Interviewer: The target is a bacterial Pleckstrin homology domain-containing protein from Bacillota: MTNLSWIFYKEIPVPHDVQELLINGEVAERAFRTVRDVAIFTNKRLIVKDVQGLTGSKVEIYSLPYSSVHMWSTENAGMLDFTSEVELWTRAGNIKIQLKRDINIRTFERLLAEYIL

The starting binder is a nanobody, numbered sequentially along its chain: QVQLVESGGGLVQAGGSLRLSCAASGFTGSIEIMRWYRQAPGKEREWVAAIYVASGSIYYADSVKGRFTISRDNAKNTVYLQMNSLKPEDTAVYYCNVLEKITEIKFTLYWGQGTQVTVSA

Predicted complex (target, then binder):
Amino acid sequence: MTNLSWIFYKEIPVPHDVQELLINGEVAERAFRTVRDVAIFTNKRLIVKDVQGLTGSKVEIYSLPYSSVHMWSTENAGMLDFTSEVELWTRAGNIKIQLKRDINIRTFERLLAEYIL
Amino acid sequence: QVQLVESGGGLVQAGGSLRLSCAASGFTGSIEIMRWYRQAPGKEREWVAAIYVASGSIYYADSVKGRFTISRDNAKNTVYLQMNSLKPEDTAVYYCNVLEKITEIKFTLYWGQGTQVTVSA
């Protein structure tokens, strides 16, 4: 079982170079800045990109098909840390997404529901 | 230790043909998609063709449909691009691109160094 933890800082415009990650019939719709690069919601999956190597000749990505998510939970921001949390239970294990203060948890949860359901 | 070795580029007259090859080796996971991209001088890199290994599905950009054929060697991790009826507009550096599956949710995308194709009028 894999346990992953990601941090999303803010929503950004979809970067142009994302097109190189996509398959035919796939459209990148929303993007969020992460610690290492970017997370992208497409019409098929959530992609989390981690650029490796000096020249960009190797790109590591996590690809989470929406159909692999069995259940998720949300936790609103506390006054002390100003972060909200989403936990996804997936066939690959649990994934935690921390949402920094610029991301509204209710809007984000609605986004998840639209893609997963 | 992953290697993508591209070959087959060169100079050809319009109406001619070239066959590009990309030999992929050193993968520890499974190859999911093999693709060709190209980049003409002063332009962004654009997708040309893709082959999906598991399904066998094949796709082409509109600009090359009917002229280019992508294929792979089932016994080797080698992808080919047969380019027929070449036009000066096809002049570009052609890149091999391979998607490797590492785990159920972790993948790695690799780019080759490219091979030059020049189509003279």

Designer: None of these binders has been made or tested, so all structures and binding effects are predictions.

Interviewer: The first round is F107V in the binder's CDR3. F107 rests against target I61 and S63, with a backbone hydrogen bond to I61. How would you characterise the impact on the bound state?

Designer: It is predicted to be destabilised, so the starting design remains the incumbent. No reliable binding pose emerges. Valine may be too short to cover that patch.

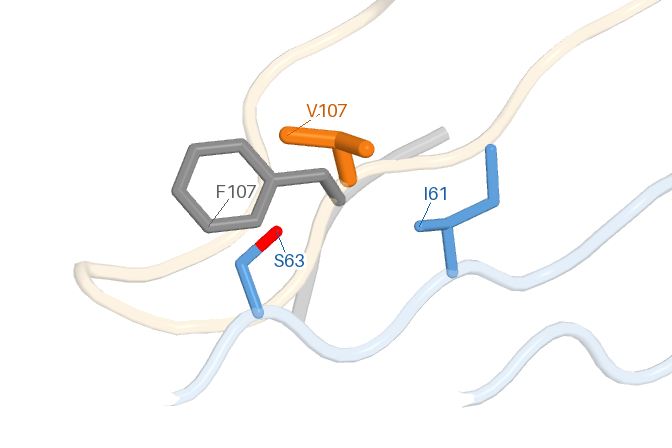
F107V beside target I61 and S63, with the old side chain gray, the new one orange and target residues blue. These views use one predicted model apiece and draw its polar contacts as dashes; the description keeps to bonds found in a majority of the models.

Interviewer: Next is G29H/T103S/F107Y. Of the old residues, only F107 steadily touches the target. Does this variant retain less predicted affinity than the incumbent?

Designer: Yes, it is predicted to retain less, and its placement is uncertain. Tyrosine's hydroxyl might fit poorly near target I61, but either other mutation could be responsible.

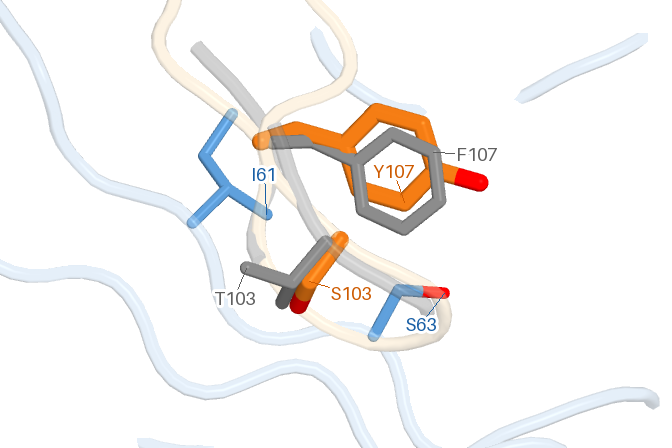
F107Y and T103S, with target I61 and S63.

Interviewer: In CDR2, Y52 lies against target I23 and hydrogen-bonds to the backbone of N24. Pick the word for Y52D's predicted binding: stronger or weaker?

Designer: Much weaker in the prediction, with no dependable pose. A short, charged aspartate probably can neither cover the target's isoleucine nor reach that backbone.

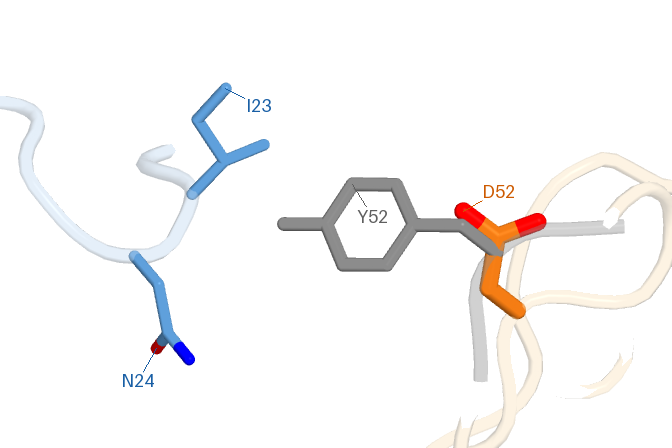
Y52D near target I23 and N24.

Interviewer: Back in CDR3, K106 forms a salt bridge with target E60 and leans on Y62. Would K106S bind any differently from the incumbent?

Designer: Yes, it is expected to bind far more weakly. The complex is poorly defined, plausibly because serine lacks both lysine's charge and its long hydrocarbon stem.

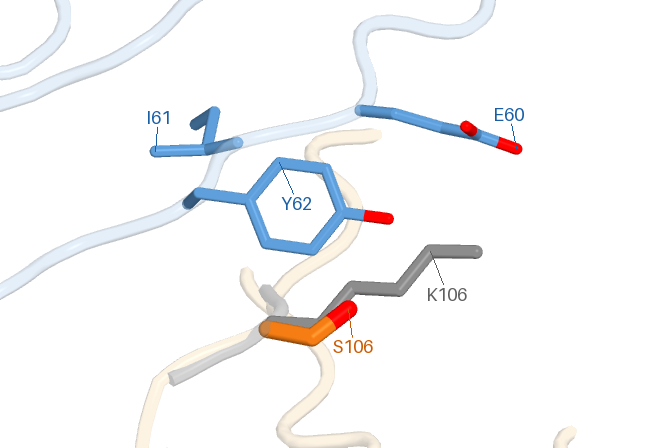
K106S with target E60, I61 and Y62.

Interviewer: I105V/K106S/F107D changes positions 106 and 107 along with binder I105, which touches target Y62, S63 and A92 and pairs backbones with S63. Is it predicted to bind less or more avidly?

Designer: Far less avidly, by the prediction, and without a settled pose. K106S alone could account for that, so the cost of the other mutations is unclear.

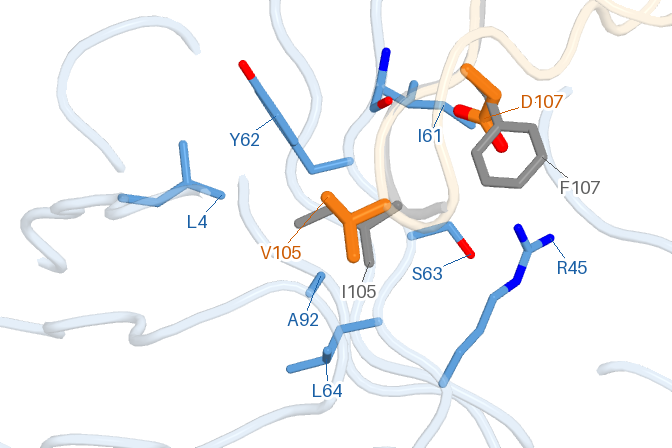
I105V and F107D, laid onto the earlier design's pose, with target residues including I61, Y62, S63 and A92.

Interviewer: Now Y52D/Y59N/Y110Q. Binder Y52 meets target I23 and N24, its CDR2 neighbour Y59 meets N24, and Y110 in CDR3 meets target K58. What happens to the bound state?

Designer: The modelled bound state is greatly destabilised, with no trustworthy arrangement. Losing aromatic packing is a likely cause, though Y52D is damaging alone and obscures what the other tyrosines contribute.

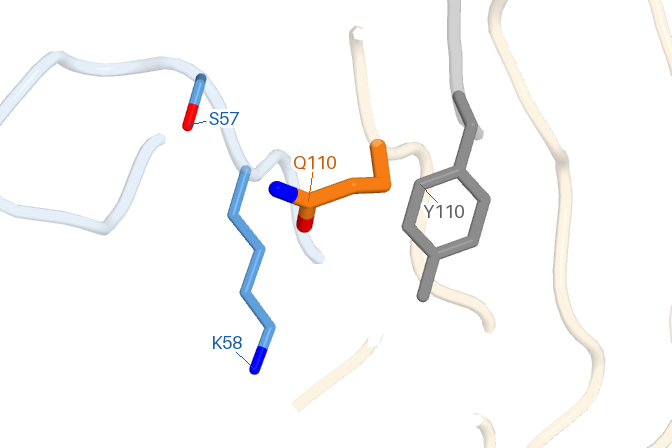
Y110Q beside target S57 and K58.

Interviewer: E32K reverses a charge in CDR1, where E32 has no steady target contact. Does it retain less predicted affinity?

Designer: No, it is predicted to hold far more, and it becomes the incumbent. K32 has no steady contact either. Elsewhere, binder E44 gains a hydrogen bond to target H16, while binder Y37 loses its packing against target E20. These shifts don't readily explain so large a gain. Longer-range attraction to the target's acidic residues is one possibility.

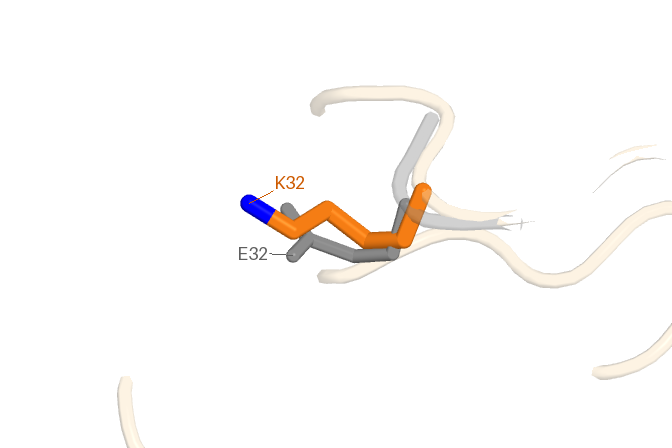
E32K, with no target residue close enough to draw.

Interviewer: On that background comes I33L/Y52D/I105T. I33 in CDR1 grazes target I23, binder Y52 engages I23 and N24, and binder I105 sits against target Y62, S63 and A92. Is predicted binding stronger or weaker?

Designer: Much weaker, as computed, and no clear pose is found. Y52D is again a likely culprit. A polar threonine at 105 may add to the loss, but this round cannot separate them.

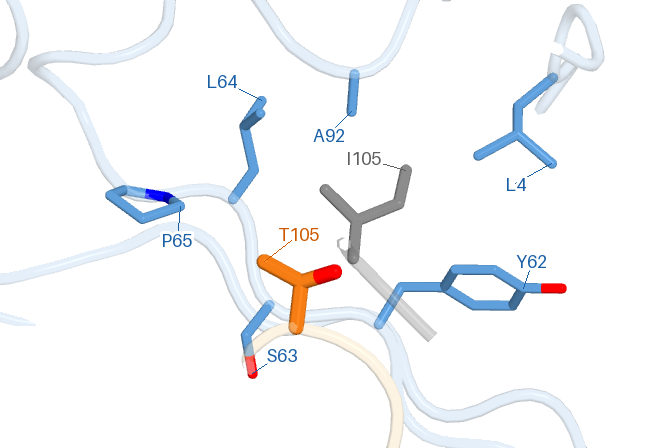
I105T among target L4, Y62, S63, L64, P65 and A92.

Interviewer: T103A/F107L/T108I lies within CDR3. T103 has no stable contact, F107 covers target I61 and S63, and T108 touches target K58. Would this variant bind any differently?

Designer: Yes, it is predicted to bind more strongly, and all three mutations carry forward. A103 remains without steady contact, L107 keeps phenylalanine's contacts, and I108 reaches target E60 as well as K58. Binder I105 adds target L64, while binder K106 adds packing against target I61 and a salt bridge with target D50. The loop seems to sit more snugly along the target's strand, though this round credits no single mutation.

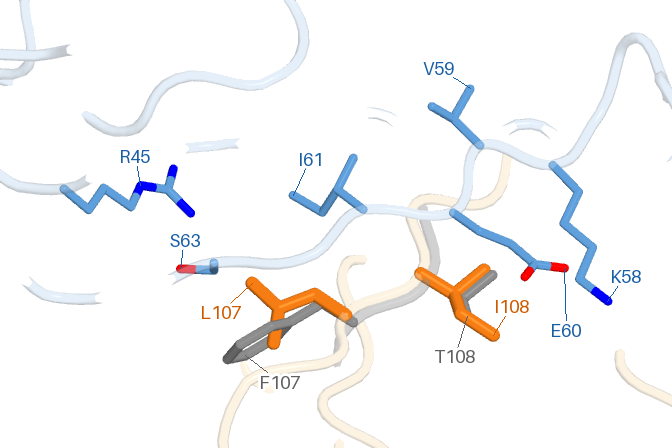
F107L and T108I, with target residues including K58, E60, I61 and S63.

Interviewer: In K32E/I102L/L107F, neither K32 nor CDR3's I102 steadily touches the target, while L107 contacts target I61 and S63. Can you tell me whether it should bind less or more avidly?

Designer: Less avidly, in the model. E32 and L102 make no steady contacts. F107 keeps its backbone bond and its packing against target S63, but both it and binder K106 lose packing against target I61. Undoing E32K probably contributes, so phenylalanine cannot take the blame alone.

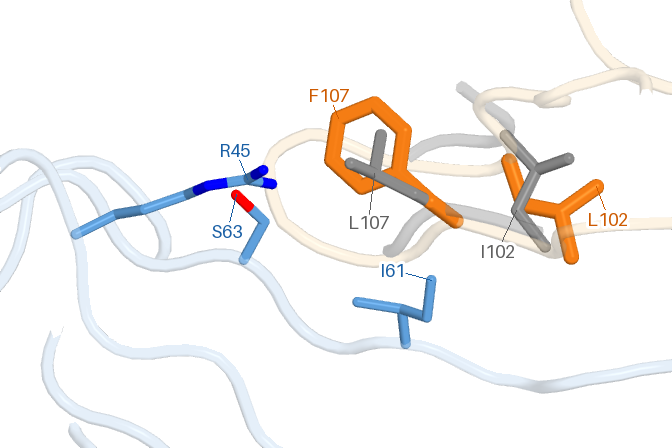
L107F and I102L, with target R45, I61 and S63.

Interviewer: I108T restores threonine where the binder's isoleucine lies against target K58 and E60. How would you describe the effect on the bound state?

Designer: It is computed to be destabilised. T108 touches only K58, and binder K106 loses its packing against target I61. This isolates a benefit of isoleucine, whose larger nonpolar surface probably suits the hydrocarbon stems of those charged target residues.

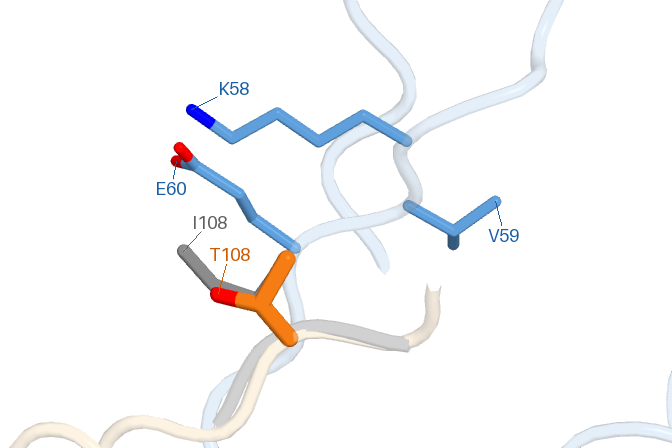
I108T beside target K58, V59 and E60.

Interviewer: Binder K106 now forms salt bridges with target D50 and E60 and presses against E60, I61 and Y62. Does K106H retain less predicted affinity?

Designer: Yes, far less is predicted. H106 hydrogen-bonds to E60 and touches Y62, but the salt bridges vanish. Binder E44, E104 and I105 also lose contacts with target H16, A92 and Y62, respectively. Histidine, shorter and mostly neutral, seems a poor match for this acidic patch.

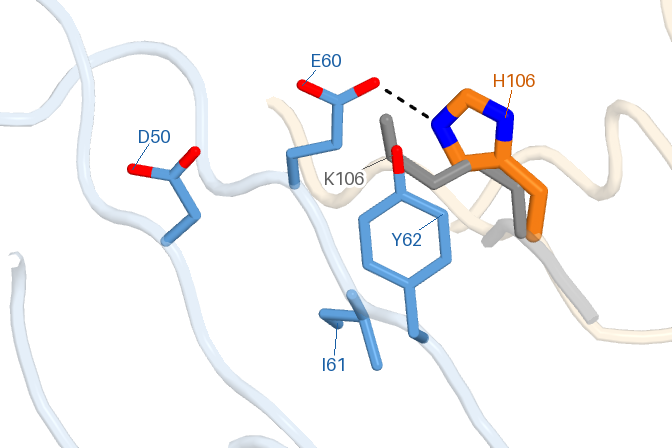
K106H with target D50, E60, I61 and Y62.

Interviewer: K106G removes that same salt-bridging side chain entirely. Which word fits its predicted binding, stronger or weaker?

Designer: Weaker, by a large predicted margin, and the binder cannot be placed reliably. Glycine may loosen the backbone, but the loss it shares with serine and histidine is a positive charge on a long arm.

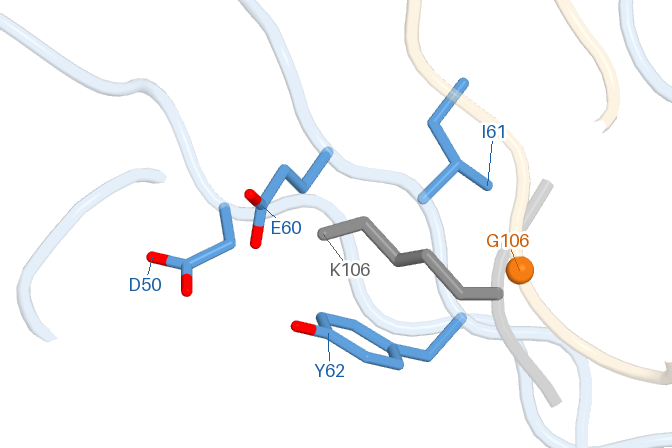
K106G near target D50, E60, I61 and Y62.

Interviewer: R35 in CDR1 hydrogen-bonds to the backbone of target E20 and L22. Would R35G leave binding any different?

Designer: Yes, it is expected to be far weaker, with no convincing pose. Arginine can donate hydrogen bonds to backbone carbonyls at long reach, so removing it probably releases an anchor outside CDR3.

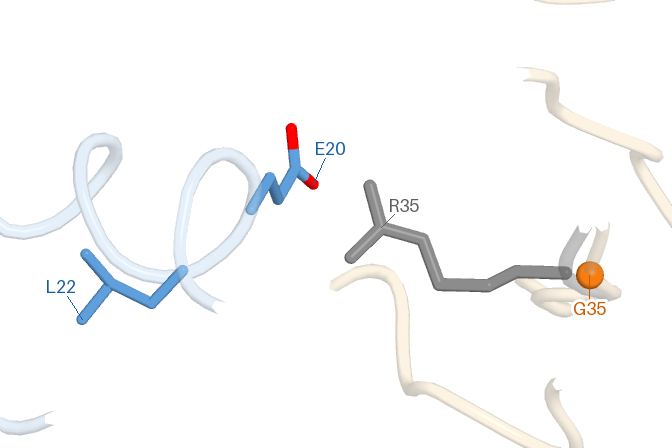
R35G, laid onto the earlier design's pose, with target E20 and L22.

Interviewer: Binder I33 rests against target I23 in the incumbent. Is I33M predicted to bind less or more avidly?

Designer: About equally avidly, as modelled, so the incumbent stays. M33 only brushes I23, while binder L109 gains contact with target L21. These changes may offset each other, or close packing at 33 may matter little.

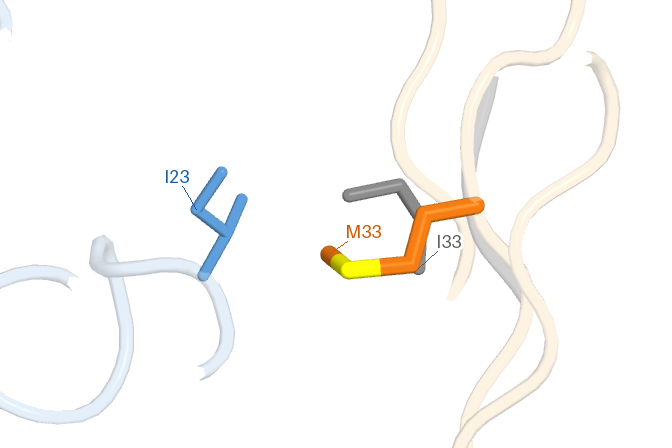
I33M beside target I23.

Interviewer: L109 in CDR3 makes just a backbone hydrogen bond with target V59. What is the impact of L109W on the bound state?

Designer: The predicted bound state is stabilised, making this the incumbent. W109 keeps that bond, nestles against target L21 and hydrogen-bonds to its backbone. Binder W47 also gains contact with target N24. Tryptophan's broad ring and NH donor probably let one residue link the target's strand and helix.

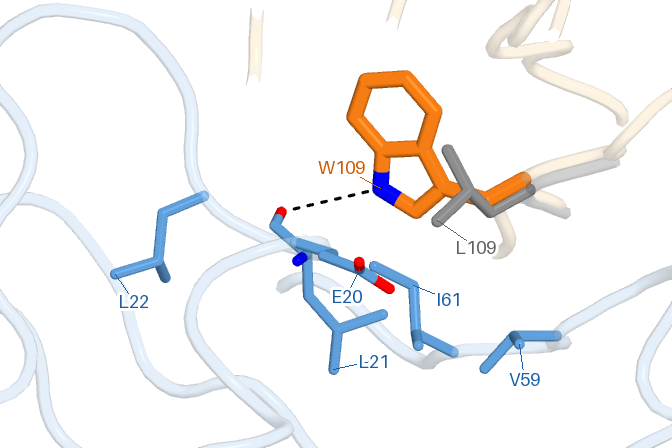
L109W with target E20, L21, L22, V59 and I61.

Interviewer: W109E replaces that tryptophan, which engages target L21 and V59. Does it retain less predicted affinity?

Designer: Yes, its computed affinity is far lower, and its pose is unresolved. Glutamate cannot donate the ring's hydrogen bond, and its charge probably sits badly beside the target's nonpolar L21 and acidic E20.

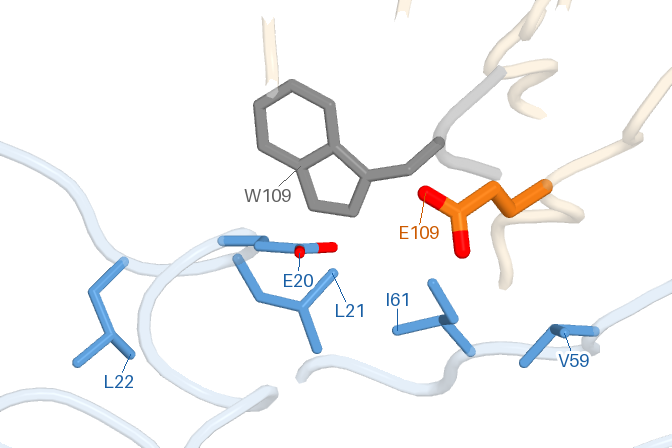
W109E near target E20, L21, L22, V59 and I61.

Interviewer: Binder L107 covers target I61 and S63 and pairs backbones with I61. For L107N, is predicted binding stronger or weaker?

Designer: Much weaker, the prediction says. N107 keeps the backbone bond but loses the packing. Binder W109 gains contact with target E20 and I61, yet binder R35 loses its bonds to target E20 and L22, and binder W47 leaves target N24. Since asparagine is close to leucine in size, polarity is the likely problem.

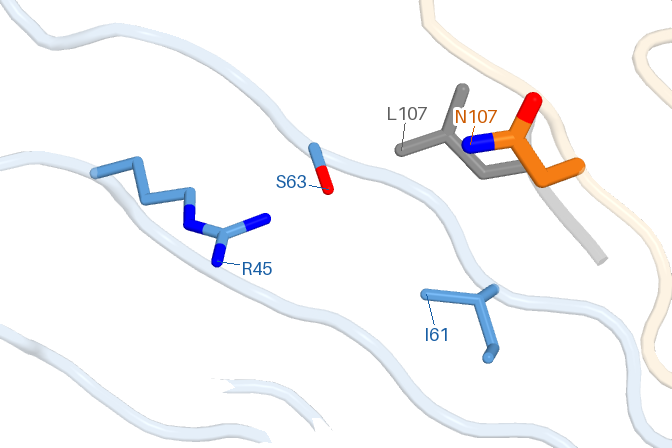
L107N with target R45, I61 and S63.

Interviewer: Which design is best overall?

Designer: The one carrying E32K/T103A/F107L/T108I/L109W. It is predicted to bind far more strongly than the start, with a confidently modelled interface. Its sequence is: QVQLVESGGGLVQAGGSLRLSCAASGFTGSIKIMRWYRQAPGKEREWVAAIYVASGSIYYADSVKGRFTISRDNAKNTVYLQMNSLKPEDTAVYYCNVLEKIAEIKLIWYWGQGTQVTVSA

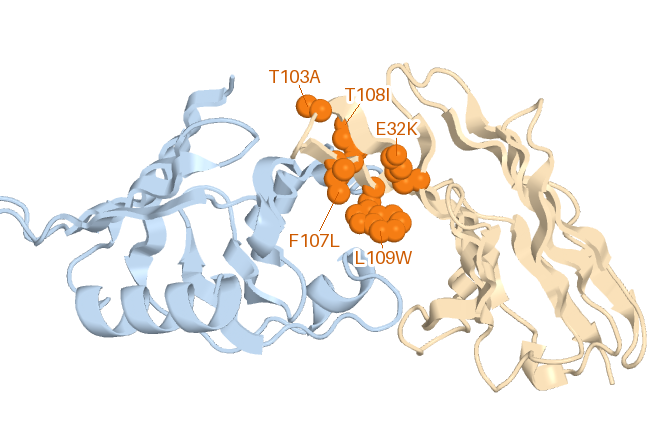
The final complex, with the target pale blue, the binder pale orange and side chains that differ from the start as orange spheres.

Interviewer: What does this target want from a binder?

Designer: The predictions favor a CDR3 that runs along the target's strand, with binder positions 105, 107, 109 and 111 pairing backbones with target S63, I61, V59 and S57. On that frame they favor lysine at 106 for target D50 and E60, a sufficiently long nonpolar residue such as leucine at 107, isoleucine at 108, and tryptophan at 109 to reach target L21. Binder I105 packs broadly, though its contribution is never isolated, and neither is that of A103.

Outside CDR3, they favor keeping the binder's R35 for hydrogen bonds to the target backbone and the aromatic Y52 for target I23 and N24. Lysine is preferred to glutamate at 32, even without steady contact. The changes to avoid are removing the charge at 106, putting a small or polar residue at 107, stripping the side chain from 35, and placing an acid at 52 or 109.